The target is 8-oxo-dGTP diphosphatase from the Terrabacteria group.

Target sequence: MTVEHRVAAAVLVRDSHVLLCHRRADRAWYPDVWDFPGGHVEDGETVVDTVRRECREELGIAAAAAHRELARWVEADEDITFVQLLRWDGTPRNLAPEEHDDVRWFALAEAVDLTLPDPRYPGLLRRVLPAE

Starting minibinder sequence: SEKEERIARALQRNLRFLKHNGQTAFVESLLSSGLSLEEAFEKAKARVKAFEEENGIDPKDPR

Backbone model:
């Protein structure tokens, strides 16, 4: 685990919709795309610890530890794990307006047509959302 | 190979950053250079790091 960026992304699904955050256009990395909430894994954290902390900070929700690891993509300079959180308290809202300018729920048909960070995202979305 | 695919995706991610941040001449020069995939990735990564330092971009800010 020596890649420069170790990242965990939170996948929240409710009522056949997934929660995505729109990255601000003025970001240096991945501007103007819809992505999952999340961030870098800090020292001493598991990927579940990371996504629970990031969801609290970015969305104001308190997620339970119940989860499912959906995928882990290991690249030459980034190691990203996608963690579905199965239960949480609170209603997601944008608590990080310096990072995101919108937070929204999408059904599968809508989500796969968004501008996304990686061409593998539609496949991941199909694993957690019903086909339409 | 899977290693080559991982390097290629990492290269594409770093080139995407460089194109977005106005480093188009560097990207064009790099792509026409005849470098191996790994060499191209290392040069793109080094340029991204230099750009981040020059512009005060936090390396952890991307995600």
């Amino acid at each position: 685990m020596t890649v420069e960026h170790r990242v965990a992304a939170a996948v929240l699904v409710r009522d056949s919709h997934v929660l995505l955050c729109h990255r601000r256009a003025d970001r240096a990395w991945y501007p103007d795309v819809w992505d999952f909430p999340g961030g870098h894994v800090e020292d001493g954290e598991t990927v579940v610890d990371t996504v629970r902390r990031e969801c609290r900070e970015e969305l104001g929700i308190a997620a339970a530890a119940a989860h499912r690891e959906l995928a882990r993509w290991v690249e030459a300079d980034e190691d990203i794990t996608f963690v579905q959180l199965l239960r949480w308290d609170g209603t997601p809202r944008n608590l990080a307006p310096e990072e995101h300018d919108d937070v929204r729920w999408f059904a599968l048909a809508e989500a796969v047509d968004l501008t996304l960070p990686d061409p593998r995202y539609p496949g991941l979305l199909r694993r957690v959302l019903p086909a339409e | 190979s899977e290693k080559e695919e991982r390097i290629a995706r990492a290269l594409q991610r770093n080139l995407r950053f460089l194109k977005h941040n106005g480093q188009t001449a560097f990207v064009e020069s790099l792509l026409s250079s005849g470098l191996s995939l790994e060499e191209a990735f290392e040069k793109a990564k080094a340029r991204v790091k230099a750009f981040e330092e020059e512009n005060g971009i936090d390396p952890k800010d991307p995600r």

All structures here are computer models, and each effect on binding is a prediction drawn from those models rather than a measurement.

Trial 1 changes the binder's R to I at position 6 and P to H at position 59. It is predicted to weaken binding relative to the parent, meaning the best design so far. In the parent, R6 on helix 1 lies against target V74 and E75 and hydrogen-bonds to the V74 backbone, while binder P59 only grazes target H5. An isoleucine side chain cannot make that bond, but the variant has no reliable pose, so the cause is uncertain.

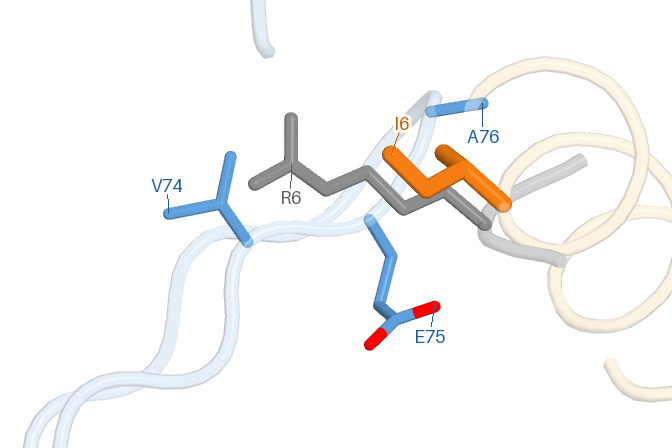
R to I at binder position 6 near target V74, E75 and A76, with the old side chain gray, the new one orange and target residues blue. Each close-up shows one of several predicted models, with close polar atoms joined by dashes; the discussion ignores those that don't recur across predictions.

Trial 2, V to W at position 48 with P to Y at position 62, comes out far behind in the prediction. Binder V48 on helix 3 and P62 in the terminal loop both rest against target W29 in the parent. Larger aromatic rings may crowd this spot, though the model cannot place the variant well enough to confirm it.

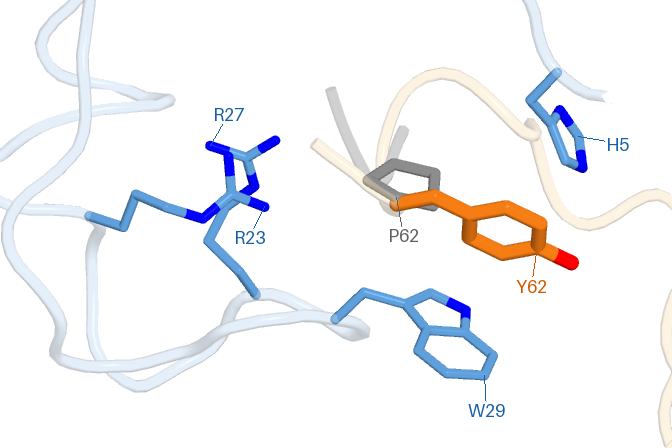
P to Y at binder position 62, with target H5, R23, R27 and W29.

Trial 3 makes R to E at position 16 and E to K at position 52, and is predicted to weaken binding greatly. The parent's R16 lies on target Y30 and hydrogen-bonds to the backbone of target P117, while its E52 hydrogen-bonds to target W29. Each replacement reverses a charge and exchanges donor and acceptor roles, which plausibly breaks these bonds. No dependable complex emerges.

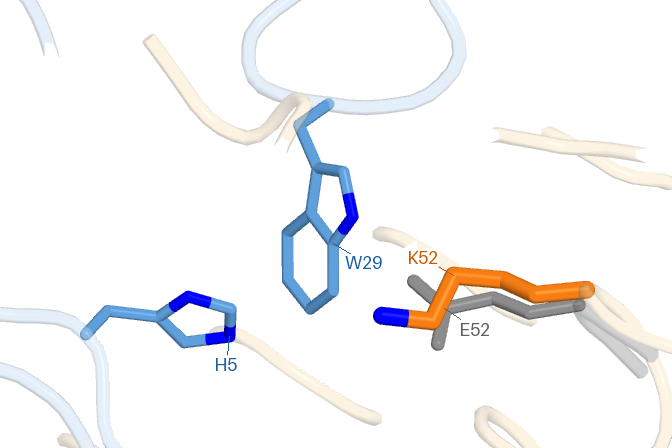
E to K at binder position 52, beside target H5 and W29.

Trial 4 pairs R to L at position 13 with F to I at position 17, and falls far behind in the prediction. Binder R13 forms salt bridges with target D77 and E78 and touches W29 and Y30, while binder F17 covers target A28 and W29. The new contacts are uncertain, but leucine offers nothing to the acidic patch and isoleucine lacks a flat aromatic face. Either loss could matter.

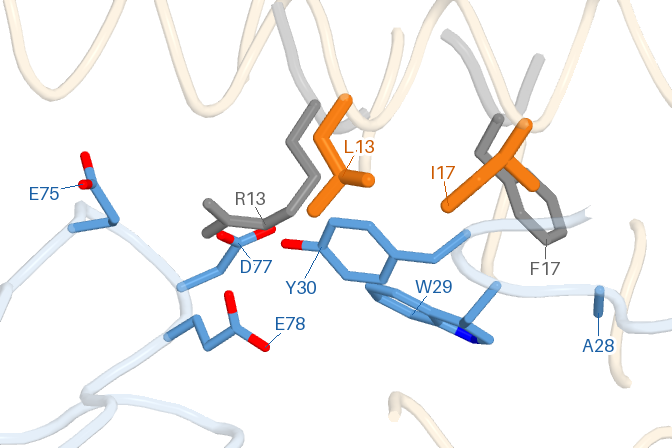
R to L at binder position 13 and F to I at position 17, with target A28, W29, Y30, D77 and E78.

In trial 5, R to N at position 9 leaves predicted binding about the same. Binder R9 forms a salt bridge with target E75 but also sits near the like charge of target R120. N9 hydrogen-bonds to E75 and no longer reaches R120, and binder R6 gains a backbone hydrogen bond with target A76. The lost attraction and the relieved repulsion may roughly cancel. The starting design remains the parent.

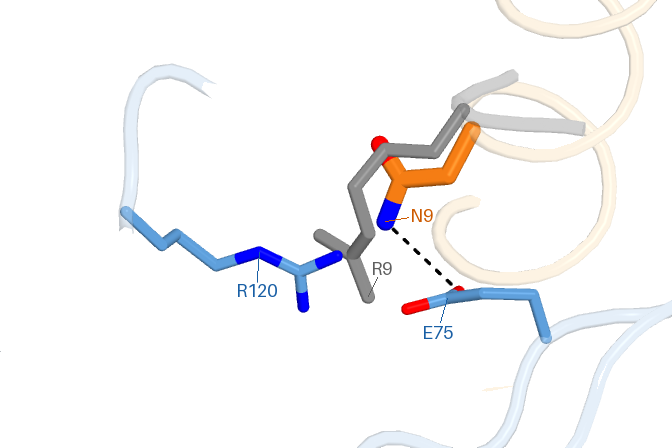
R to N at binder position 9, with target E75 and R120.

Trial 6 makes R to Q at position 6 and H to N at position 20, and comes out ahead in the prediction. Binder Q6 keeps the contacts with target V74 and E75, including the bond to the V74 backbone, so these need no positive charge. Binder N20 stays against target P31 but loses the histidine's bond to the backbone of target R27. Elsewhere, binder R16 settles onto target P117, and binder K45 loses its salt bridge with target E4. These contacts do not clearly explain the gain or single out either replacement. Both are carried forward.

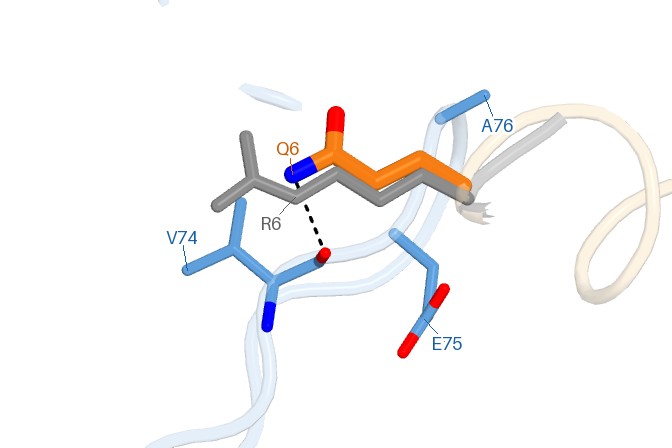
R to Q at binder position 6, beside target V74, E75 and A76.

Trial 7, F to K at position 17 with R to K at position 63, is predicted to weaken binding sharply. The parent's R63 forms salt bridges with target D35 and E78, hydrogen-bonds to Y121 and fits against V7, Y30 and I80. Lysine keeps the charge but lacks the broad guanidinium group that can serve several partners at once. At binder position 17, it puts a charge where a ring covered target A28 and W29. Either could be costly, and the variant's pose is unresolved.

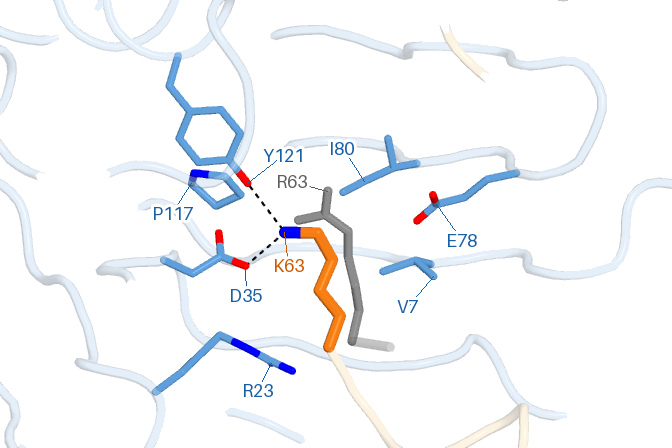
R to K at binder position 63, among target V7, D35, E78, I80 and Y121.

Trial 8 combines R to K at position 16 with F to L at position 41, and comes out far behind in the prediction. Binder K16 has no stable partner, whereas arginine engaged target Y30 and P117. Binder L41 merely brushes target A76, whereas phenylalanine covered A76 and D77. Despite a regained salt bridge from binder K45 to target E4, binder Q6, R9 and R13 each lose some packing. Preserving charge and hydrophobicity seems insufficient when reach and shape change, though the two effects cannot be separated.

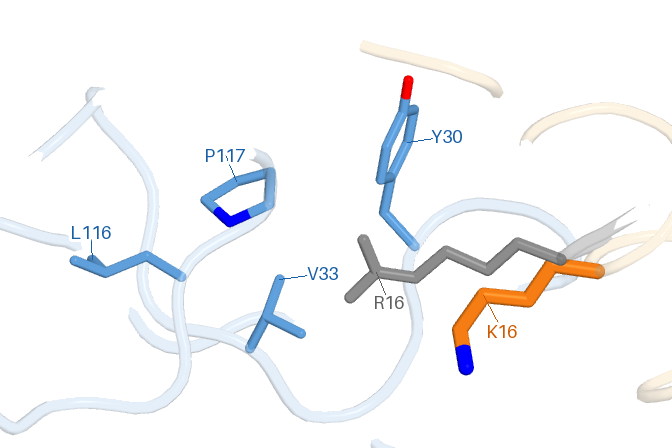
R to K at binder position 16, with target Y30, V33, L116 and P117.

In trial 9, N to L at position 14 is predicted to weaken binding. Binder N14 hydrogen-bonds to target D77, while L14 leans on target W29 instead. Binder A10 also loses target A76, and binder R13 loses its contact with W29 and its bond to target Y30. The new hydrophobic contact appears not to repay the lost polar bond and the disturbance to its neighbors.

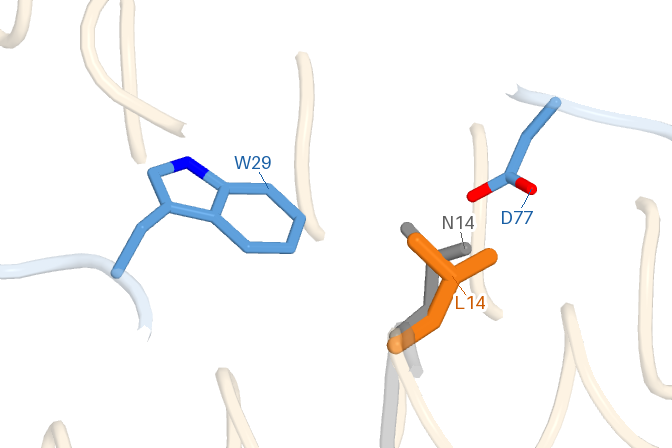
N to L at binder position 14, with target W29 and D77.

Trial 10 makes Q to R at position 6 and N to F at position 20, and lands far behind in the prediction. The parent's Q6 bonds to the backbone of target V74, and its N20 touches target P31. The variant cannot be positioned with confidence. Arginine made the same contacts as Q6 in the starting design, so suspicion falls on the bulky ring at position 20, but that replacement is not tested alone.

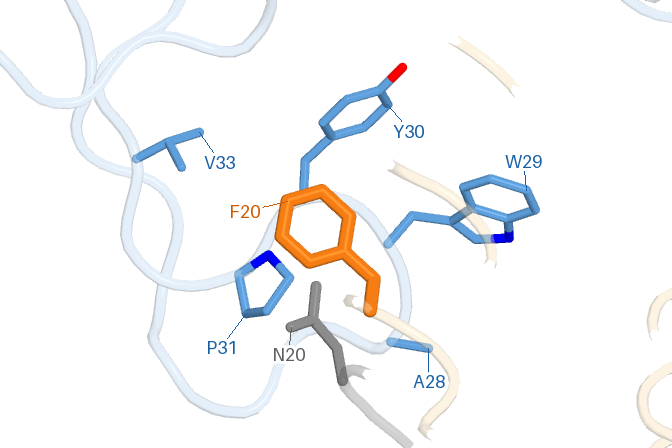
N to F at binder position 20, overlaid on the parent's pose, with target A28, W29, Y30, P31 and V33.

Trial 11, F to I at position 17 with P to R at position 62, is predicted to weaken binding greatly. Binder I17 keeps target W29 but no longer covers A28. Binder R62 retains the proline's contacts and adds packing with target H5 and a salt bridge with D77. Binder R13 gains a salt bridge with target E75, yet binder Q6, R9 and A10 lose packing along target V74 to A76. The new charge pairs may be outweighed by a poorer seating of helix 1.

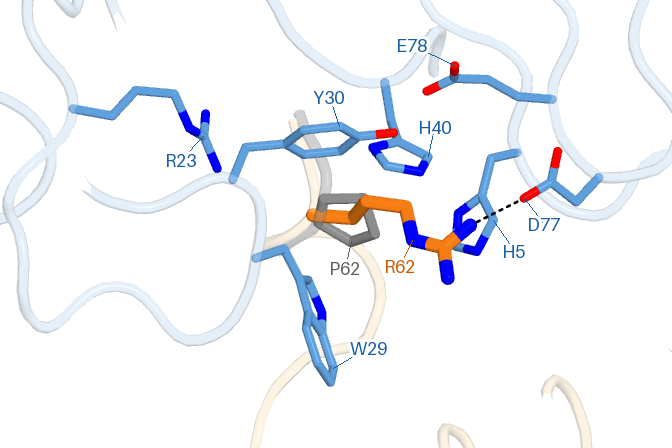
P to R at binder position 62, with target H5, R23, W29 and D77.

Trial 12 changes R to Q at position 9 and comes out behind in the prediction. Binder Q9 still touches target E75 but drops the arginine's contact with target R120, and binder Q6 gains a backbone bond with target A76. As with asparagine in the earlier parent, removing the like-charge pairing brings no net benefit. The contacts do not explain why this amide loses ground when that one held level.

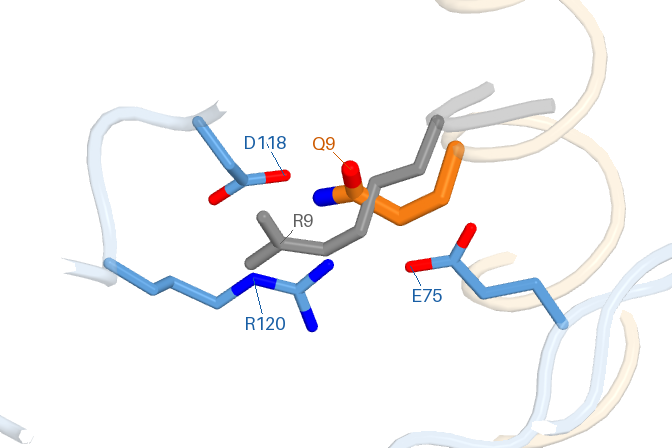
R to Q at binder position 9, near target E75, D118 and R120.

Trial 13 makes R to V at position 16 and N to V at position 21, and predicted binding weakens by a wide margin. Both parent side chains hydrogen-bond to the target backbone, binder R16 at P117 and binder N21 at A28. Valine can supply neither bond, and its branched shape is also less suited to a helix. These remain inferences, since the model finds no trustworthy arrangement.

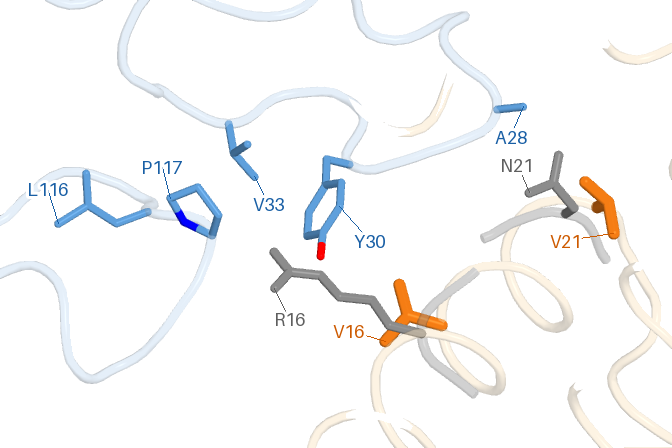
R to V at binder position 16 and N to V at position 21, with target A28, Y30, L116 and P117.

In trial 14, P to Q at position 62 is predicted to strengthen binding. Binder Q62 stays against target W29 and gives up the proline's backbone bond to target R23, but now touches and hydrogen-bonds to target H5. Binder R16 adds a bond to the backbone of target L116, and binder K45 again pairs with target E4. A longer, flexible side chain seems to suit this site by spanning W29 and H5. This variant becomes the parent.

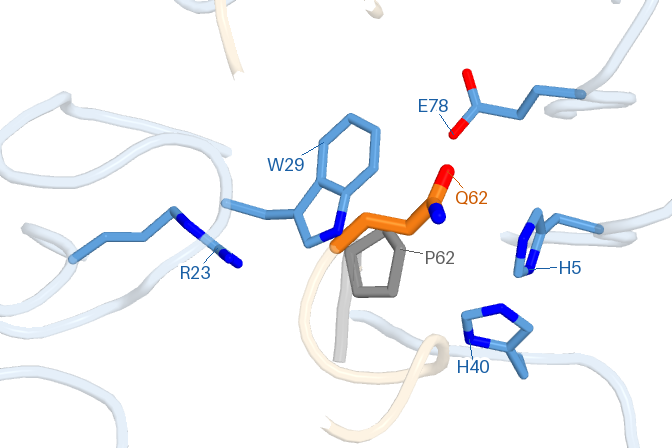
P to Q at binder position 62, with target H5, R23, W29, H40 and E78.

Trial 15 pairs A to Q at position 40 with Q to M at position 62, and comes out ahead in the prediction. Binder M62 loses the hydrogen bond to target H5 but nestles against H5, W29 and now E78. Binder A10 and R13 close in on target D77, and R13 adds a salt bridge with target E75. In exchange, binder K45 loses target E4, and binder R63 loses contacts with target Y30 and H40. Position 40 has no lasting target contact before or after, so methionine's pliable, nonpolar chain is the likelier contributor, though it is not isolated. Both replacements are kept.

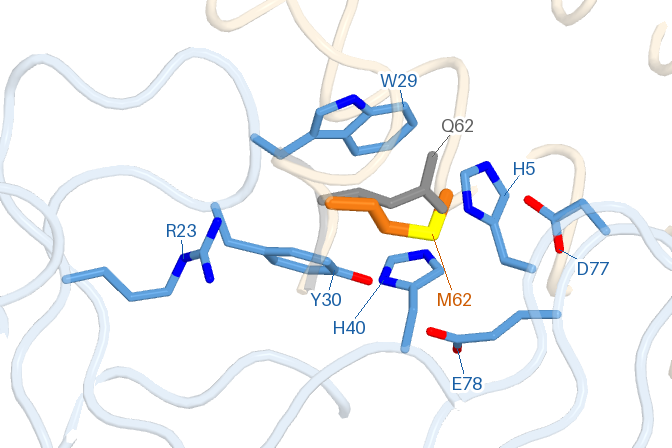
Q to M at binder position 62, among target H5, W29, Y30, D77 and E78.

Trial 16, A to L at position 10, is predicted to weaken binding. Binder A10 fits against target A76 and D77, while L10 shifts toward E75 and A76. New polar contacts appear, including ones from binder Q6 and R9 to target E75, but both residues lose some packing, and binder R13 loses its bond to target Y30. The larger side chain probably nudges helix 1 out of a close fit.

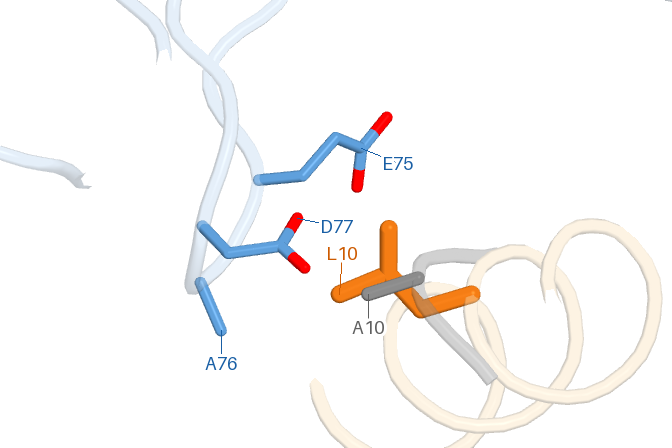
A to L at binder position 10, beside target E75, A76 and D77.

Trial 17 makes F to W at position 17 and K to M at position 60, and falls far behind in the prediction. The parent's F17 sits on target A28 and W29, and its K60 on target H40. The variant's placement is too uncertain to read. The larger ring may not fit, and every trial that alters F17 fares badly, but each also carries a second replacement.

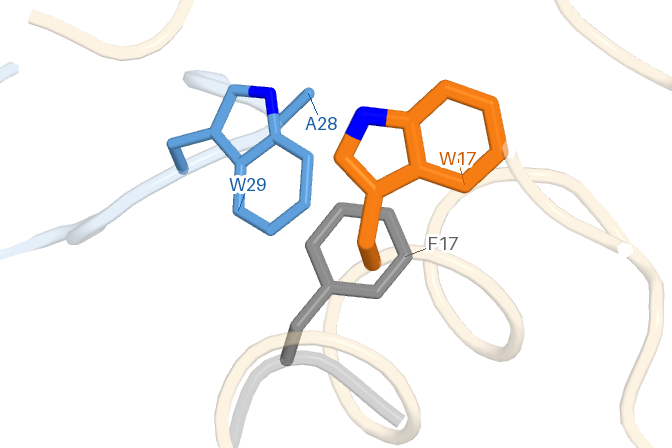
F to W at binder position 17, with target A28 and W29.

Trial 18, R to K at position 13 with D to W at position 61, is predicted to weaken binding severely. Binder K13 keeps the salt bridges with target D77 and E78 but loses the one with E75 and the hydrogen bond to Y30. Binder W61 keeps its backbone bonds and lies against target R27, E98 and E99. It forfeits the aspartate's salt bridge with R27 and its bonds to the backbone of target A28 and W29. The added surface seems a poor substitute for these polar networks, though either replacement could dominate. The parent stands.

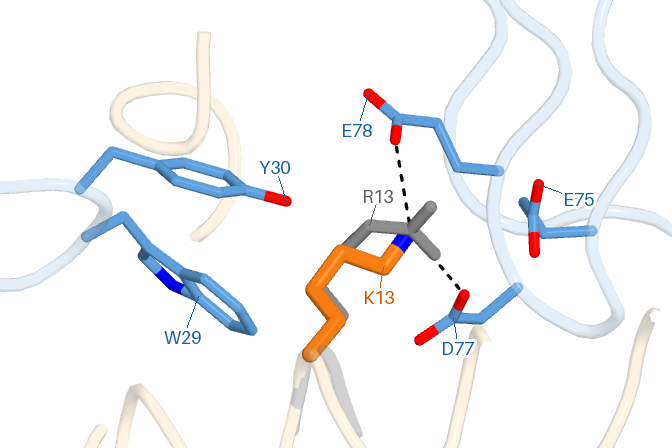
R to K at binder position 13, with target W29, Y30, E75, D77 and E78.

The best design overall comes from trial 15 and is far ahead of the start in the prediction, with a confidently modelled interface. It carries R to Q at position 6, H to N at position 20, A to Q at position 40 and P to M at position 62.

Final sequence: SEKEEQIARALQRNLRFLKNNGQTAFVESLLSSGLSLEEQFEKAKARVKAFEEENGIDPKDMR

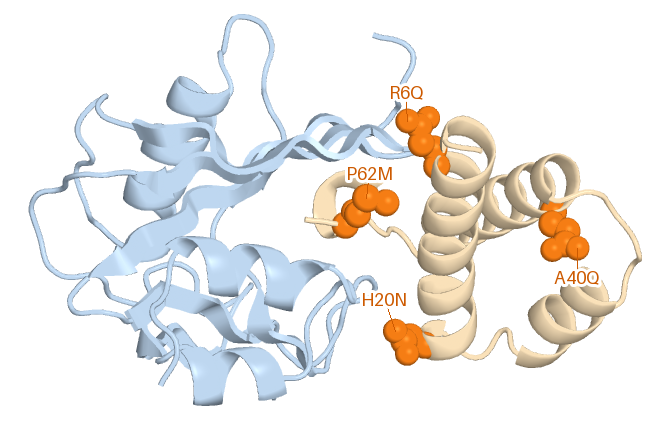
The final complex, with the target pale blue, the binder pale orange and the side chains that differ from the start as orange spheres.

The predictions favor a binder whose helix 1 sits closely along target V74 to E78. That means a small alanine at position 10, a hydrogen-bonding asparagine at 14 and an arginine at 13 that reaches target E75, D77 and E78. Neutral glutamine at 6 is enough to bond the target backbone. Arginine at 16 ties into the backbone of target L116 and P117, while removing arginine at 9 brings no predicted gain.

Around the target loop from R27 to P31, the favored design has phenylalanine at 17, small amides at 20 and 21, valine at 48 and acidic side chains at 52 and 61. Its flexible methionine at 62 spans target H5, W29 and E78, its arginine at 63 pairs with target D35 and E78, and its phenylalanine at 41 covers target A76 and D77.

The predictions disfavor extra bulk at binder position 10 and a hydrophobic replacement at 14. On the less certain evidence of paired replacements, they also disfavor lysine in place of the interface arginines, charge reversals at 16 and 52, changes to F17, large rings at 20, 48, 61 or 62, and nonpolar side chains where the binder hydrogen-bonds to the target backbone.